# Nanobody swaps against a Thermomonas hemerythrin domain-containing protein

Target, a hemerythrin domain-containing protein from Thermomonas: MPETIYDALRESHEIQRSLCRKLLRAKPGTQDRISLFKQLHTELAAHAAAEERFLYAPVLMHDAGLDSSRHALHEHHEMDELVEDLHKADAEGGQWLAVARKLSEKVHHHLREEEKKFFQVTGKILDDKQKVLAAKKYRKDYARMLAKLRA

Starting nanobody (numbered sequentially, not by an antibody scheme): DVQLVESGGGLVHPGGSLRLSCAASGRTDSILVMGWFRQAPGKDREFVAAISVELGYTYYADSVQGRFTISRDNDKNSVYLQMNSLKPEDTAVYYCAAVVPSPDGSGGGLDMYWGRGTQVTVSS

Co-folded model of the target and the binder:
Amino acid sequence: MPETIYDALRESHEIQRSLCRKLLRAKPGTQDRISLFKQLHTELAAHAAAEERFLYAPVLMHDAGLDSSRHALHEHHEMDELVEDLHKADAEGGQWLAVARKLSEKVHHHLREEEKKFFQVTGKILDDKQKVLAAKKYRKDYARMLAKLRA
Amino acid sequence: DVQLVESGGGLVHPGGSLRLSCAASGRTDSILVMGWFRQAPGKDREFVAAISVELGYTYYADSVQGRFTISRDNDKNSVYLQMNSLKPEDTAVYYCAAVVPSPDGSGGGLDMYWGRGTQVTVSS
């Protein structure tokens, strides 16, 4: 069975959930906080860029998908703001964990909303060939973004 | 940024045809989707047709399926809407739209650009 865009996106969603959990359990003052945050930021950025190009953009013009796509884009922006806040916070300070918890909460909310609602909306808009082609395009762009961000 | 210029609107009798054009300029190599919307007086703007550059598929509103055809010029950043079997209910201002990645390029975001619109009137 060919991979669909939803299969590819769910793989990233599980990586994001795992990284959030590990981040919140990392001990203060260890390299684990810095390393895990870098991994989470990289995953969030590569996922969001490729997802926006190959799922949100095609759906954004459809009447049925416009409001949902704009909402999802807004949530990506909110996560970007929280990532920036965490960059600015001292990894050994008390504020860091509070911001990391907010980021994790926003990530989980966004992923749940996508999996329960947005994927169903877009599934009625895209046909099977489009879902498979979008997966291929997403994976190529996701890999490109990972390479750019790790360089 | 992207600029969009529509042309081809006009007055036509029911059953007639018109061909709308939309020429894009600016950051055209970044365009992900191009399409057409329309707005009749006193009504909300509604989707008409779109073409996905990277996915290669076309999409139509139910009300125009089979009568309208969207196409894209491979060598130019232009899209066309061939409108056949026109009805009075097709009377509207037709807007070209394009979706591109936001210029920062780092984490995401999409921008939607609009043309100024072209009037299509279907009347006896």

All structures and binding effects here were predicted from computer-modelled interfaces, not measured.

## E54Y

The first candidate, with E54Y in the binder's CDR2, was predicted to bind far more weakly than its parent, the starting design. Glu54 had rested against target Phe54 and formed a salt bridge with target Lys137. Tyrosine touched both but carried no charge, suggesting that packing could not replace the ion pair.

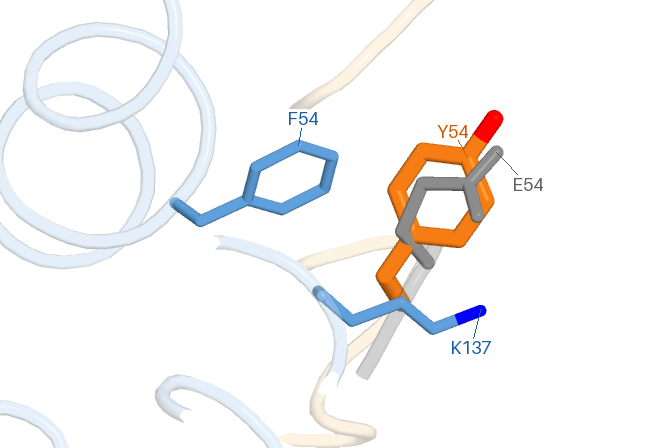
E54Y beside target Phe54 and Lys137, with the old side chain gray, the new one orange and target residues blue. Throughout, dashed lines are the polar contacts of just the one model drawn; only those that persist from model to model count as bonds in the text.

## G35A/G107S/L110G

Combining G35A in CDR1 with G107S/L110G in CDR3 had a strongly negative predicted effect. Leu110 had nestled against target Glu52, Tyr56, Ala57 and Leu73, whereas glycine only grazed Leu73. Binder Ala35 and Ser107 made little or no contact. The nanobody shifted and lost its salt bridge to target Lys137. Removing leucine's hydrophobic bulk was a plausible cause, though it was not tested alone.

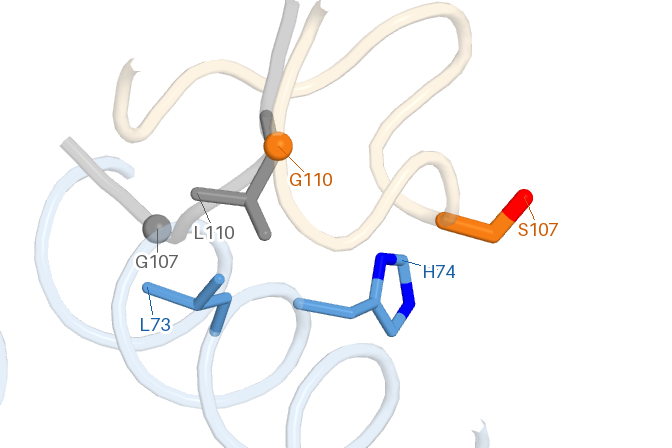
L110G and G107S near target Leu73 and His74, with the parent overlaid on the new pose.

## Y57I

The CDR2 swap Y57I left predicted binding about the same and was not kept. Isoleucine lay against target Gln130 as tyrosine had, and binder Tyr59 gained contact with target Pro58. An aromatic ring seemed dispensable at position 57 in this parent.

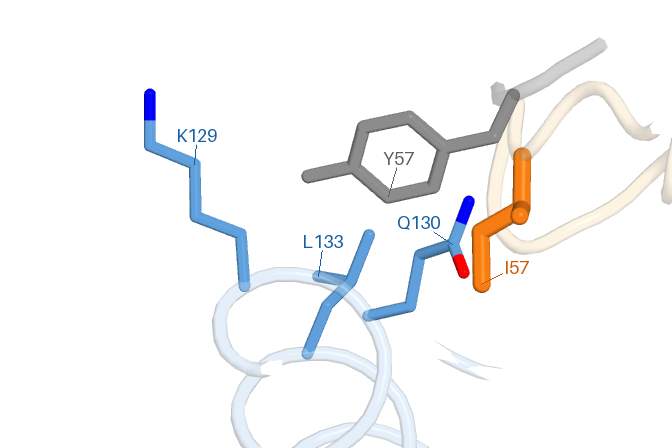
Y57I with target Lys129, Gln130 and Leu133.

## P101S/G105F

No clear change in predicted binding followed from P101S/G105F in CDR3, so the parent stayed. Serine gave up Pro101's contact with target Arg53, while Phe105 reached that same arginine from a previously unengaged position. The loss and gain may have cancelled.

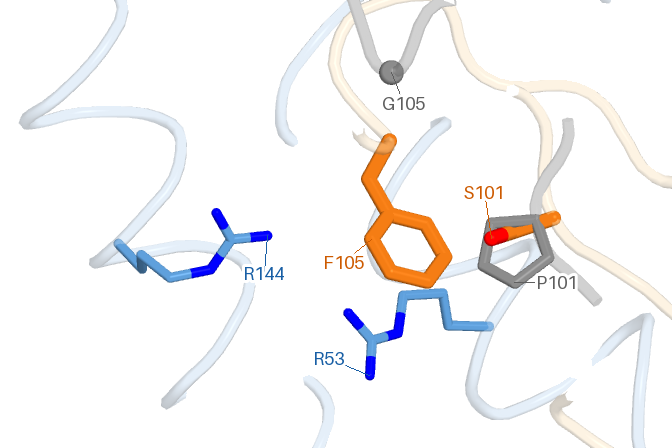
G105F and P101S with target Arg53 and Arg144.

## L55W/Y57L/S106A

The candidate carrying L55W/Y57L in CDR2 and S106A in CDR3 was predicted to bind more weakly. Trp55 kept leucine's contacts with target Pro58, Leu133 and Ala134 and added Phe54 and Lys137. Leu57 reached target Leu133 as well as Gln130, and Ala106 remained peripheral. Binder Tyr59, however, lost target His62. The contacts did not readily explain the result, since touching more residues brought no benefit.

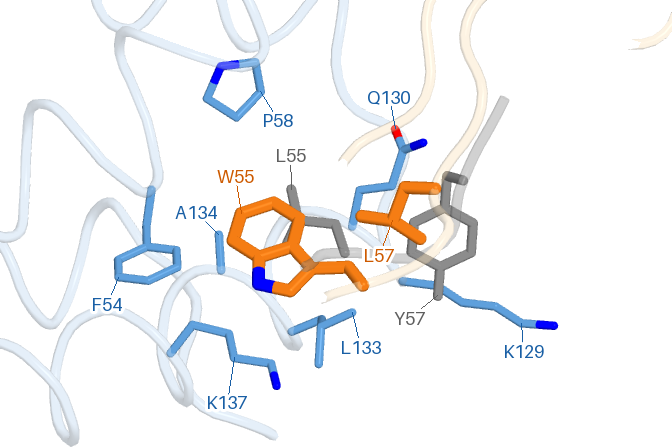
L55W and Y57L among target Phe54, Pro58, Gln130, Leu133, Ala134 and Lys137.

## Y57H/G105V

For Y57H/G105V, the predicted effect was roughly neutral, and neither swap was retained. His57 preserved the packing against target Gln130 and added hydrogen bonds to that residue and to the backbone of target Ile125. Val105, like glycine, found no lasting contact. The new bonds may only have repaid the cost of taking polar groups out of water.

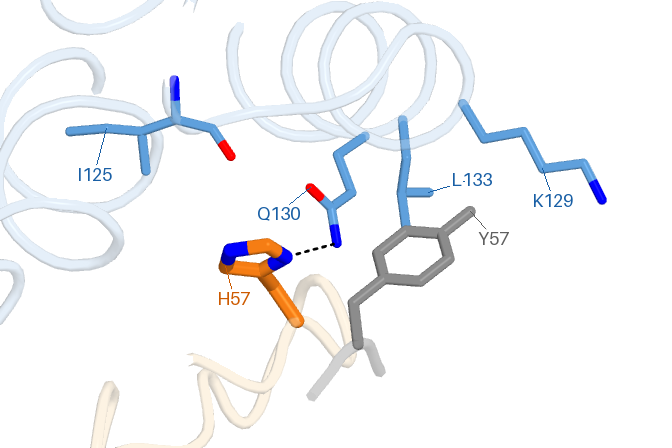
Y57H with target Ile125, Lys129, Gln130 and Leu133.

## M34L

With M34L in CDR1, the nanobody was predicted to bind about as tightly as before, and the parent was unchanged. Both side chains merely brushed target Met61, which probably left this conservative swap little to influence.

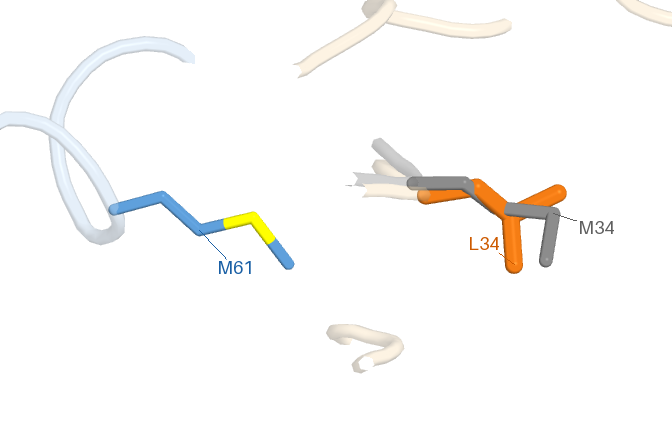
M34L near target Met61.

## E54Q/L55V

The predicted effect of E54Q/L55V in CDR2 was negative. Glutamine stayed against target Phe54 but lost the salt bridge to Lys137. The shorter Val55 held target Leu133 while letting go of Pro58 and Ala134. Either loss could have been responsible, and new contacts from binder Phe47 and Tyr59 did not make up the difference.

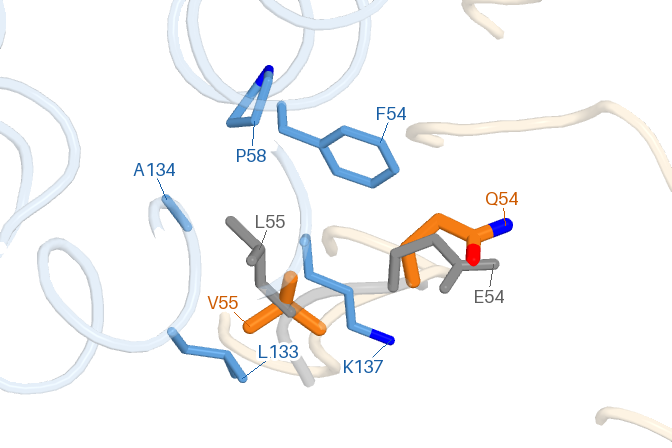
L55V and E54Q with target Phe54, Pro58, Leu133, Ala134 and Lys137.

## T58S/G105R

The T58S/G105R candidate was predicted to bind more tightly and became the parent. Neither threonine nor serine at CDR2 position 58 engaged the target steadily. In CDR3, where Gly105 had lacked a partner, arginine formed salt bridges with target Glu52 and Asp80. Pairing with these acids was the likeliest source of the gain, consistent with the neutral results for candidates carrying uncharged Phe105 or Val105, although T58S was not tested separately.

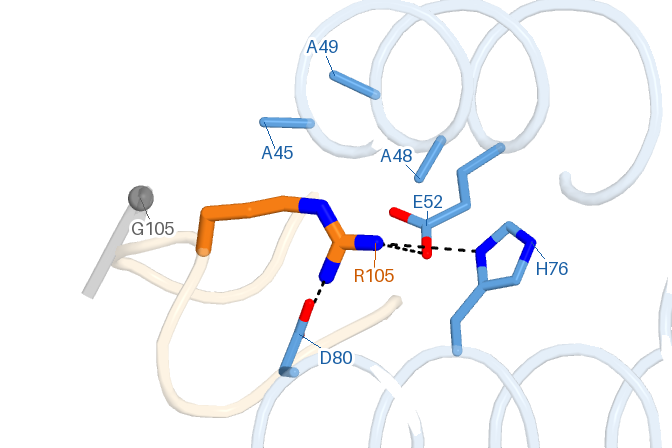
G105R near target Glu52, His76 and Asp80, with the previous parent overlaid on the new pose.

## Y57F

On this new parent, Y57F had a positive predicted effect and was carried forward. Tyr57 had by now been lying against target Pro58, Leu126 and Gln130, with a hydrogen bond to the Pro58 backbone. Phenylalanine kept all three contacts without that bond. Burying the hydroxyl in this partly nonpolar spot may have cost more than it returned, much as histidine's hydrogen bonds had brought no evident gain.

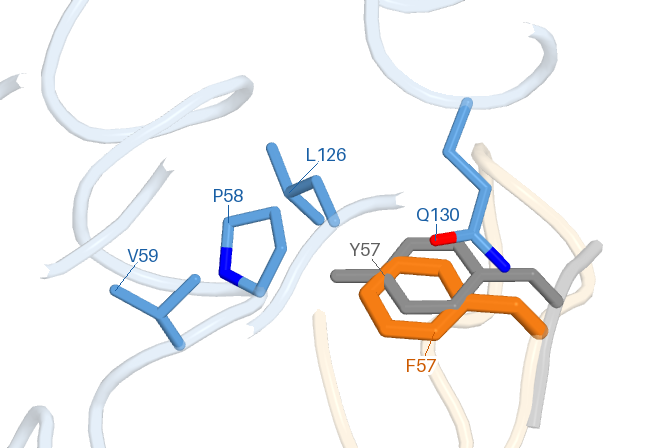
Y57F with target Pro58, Val59, Leu126 and Gln130.

## G35D/E54I

Predicted binding was far weaker with G35D/E54I. Ile54 touched target Phe54 and Pro58 but forfeited the salt bridge to Lys137. Asp35, like glycine, only skimmed target Met61, yet it put a charge near that hydrophobic side chain, which lost its contacts with binder Val33 and Ala50. Binder Asp62 also came close to the like-charged target Asp63. Both swaps could have contributed.

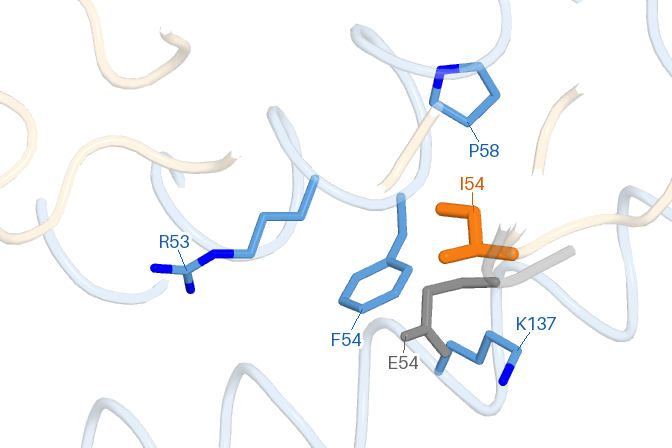
E54I with target Arg53, Phe54, Pro58 and Lys137.

## E54D/S106K/G107Y

Together, E54D/S106K/G107Y gave a candidate predicted to bind more tightly, and all three swaps entered the parent. The shorter Asp54 still lay against target Phe54, but its salt bridge went to Arg53 instead of Lys137. In CDR3, Lys106 and Tyr107 were as marginal as their predecessors, just reaching target His77 and Leu73, respectively.

Elsewhere, binder Val33 gained target Pro58, binder Ala97 gained target Met61, and binder Leu55 traded target Pro58 for Phe54. Keeping an acid while the surrounding packing adjusted may have helped, but no single swap could be credited.

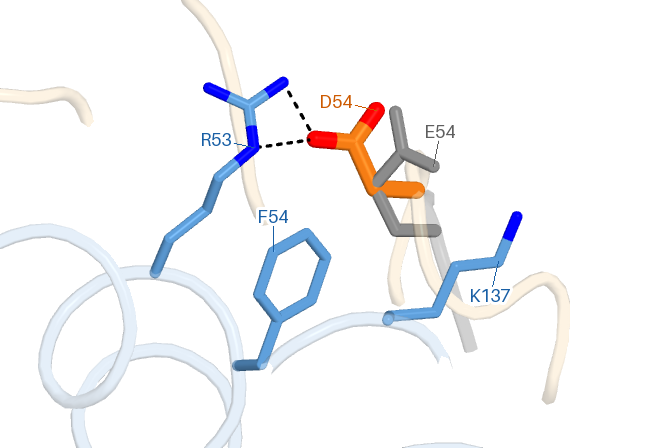
E54D with target Arg53, Phe54 and Lys137.

## R105K

R105K conserved the charge in CDR3, and its predicted effect was negative. Arg105 had bridged target Glu52 and Asp80 and made a backbone hydrogen bond with His77. Lysine held no stable contact, and binder Phe47 also lost target Asp63. This lone swap suggested that charge was not enough, and that arginine's reach and broad guanidinium group were needed to span both acids.

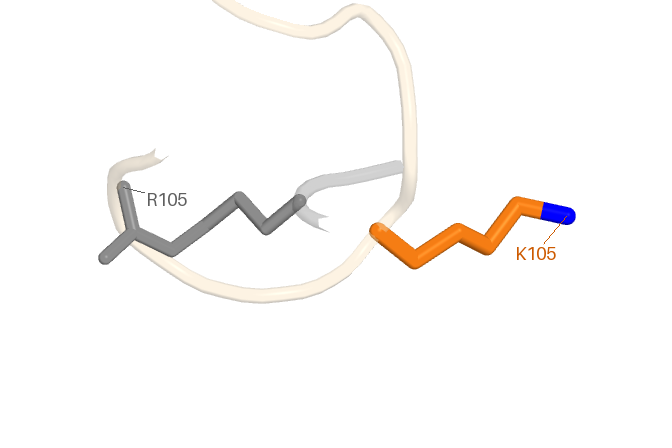
R105K, with the parent overlaid on the new pose.

## L32Q/F57G

A nanobody with L32Q/F57G was predicted to bind much more weakly. In CDR1, Gln32 retained leucine's contacts with target Arg53 and Ala57, though with a more polar side chain. Gly57 lost the ring's packing against target Leu126 and scarcely reached Gln130. Nearby contacts rearranged, including a new backbone hydrogen bond from binder Gly56 to target Gln130. Stripping the side chain from position 57 probably hurt, but a cost from Gln32 could not be excluded.

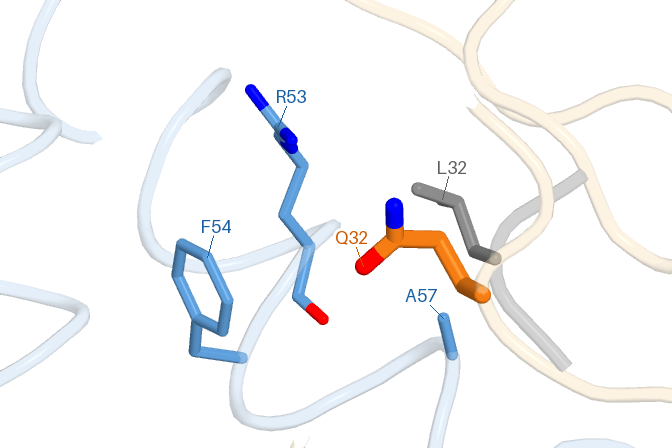
L32Q with target Arg53, Phe54 and Ala57.

## G35Y/L110V

G35Y/L110V weakened predicted binding and was set aside. Leu110 had contacted target Glu52, Tyr56, Ala57, Leu60 and Leu73, whereas valine, in a shifted pose, met Arg70 instead. Tyr35 pressed against target Met61, which glycine had hardly touched, while the binder's framework residues Phe37 and Phe47 lost it. Crowding around Met61, the shorter side chain at 110, or both may have moved the nanobody.

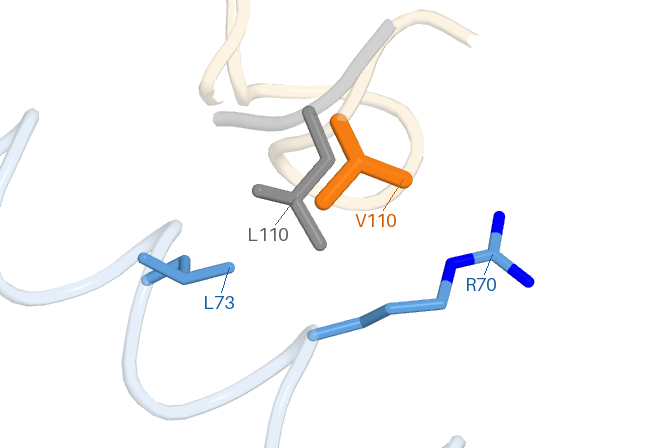
L110V near target Arg70 and Leu73, with the parent overlaid on the new pose.

## E54D/Y57F/T58S/G105R/S106K/G107Y

The best design carried these six swaps. It was predicted to bind far more tightly than the starting nanobody, and its interface was modelled with confidence.

Final sequence: DVQLVESGGGLVHPGGSLRLSCAASGRTDSILVMGWFRQAPGKDREFVAAISVDLGFSYYADSVQGRFTISRDNDKNSVYLQMNSLKPEDTAVYYCAAVVPSPDRKYGGLDMYWGRGTQVTVSS

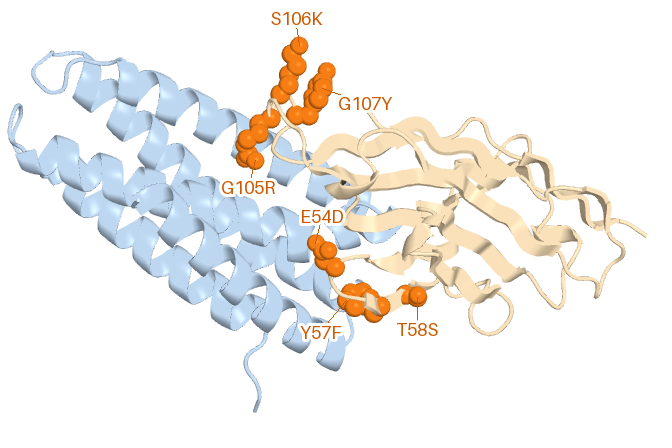
The final complex, with the target pale blue, the binder pale orange and side chains that differ from the start as orange spheres.

## What the predictions favored

The modelled interface centred on hydrophobic packing. Binder Val33, Phe37, Phe47, Ala50, Ala97, Val99 and Met112 surrounded target Met61, though none of them was varied. Alongside, the predictions favored keeping binder Leu110 against target Tyr56, Ala57, Leu60 and Leu73, and binder Leu55 against target Leu133 and Ala134. Binder position 57 tolerated several sizeable side chains, with phenylalanine preferred over tyrosine beside target Leu126 and Gln130.

Two charged residues were favored around this core: arginine at binder position 105, spanning target Glu52 and Asp80, and an acid at binder position 54, paired with target Arg53 or Lys137.

The clearest binder swaps to avoid were E54Y and R105K, each tested alone. Combined swaps also argued, less directly, against other uncharged residues at 54, shrinking Leu110, resizing Leu55, replacing Gly35, or pairing Gln32 with Gly57. Extra contacts or hydrogen bonds did not reliably improve predicted binding.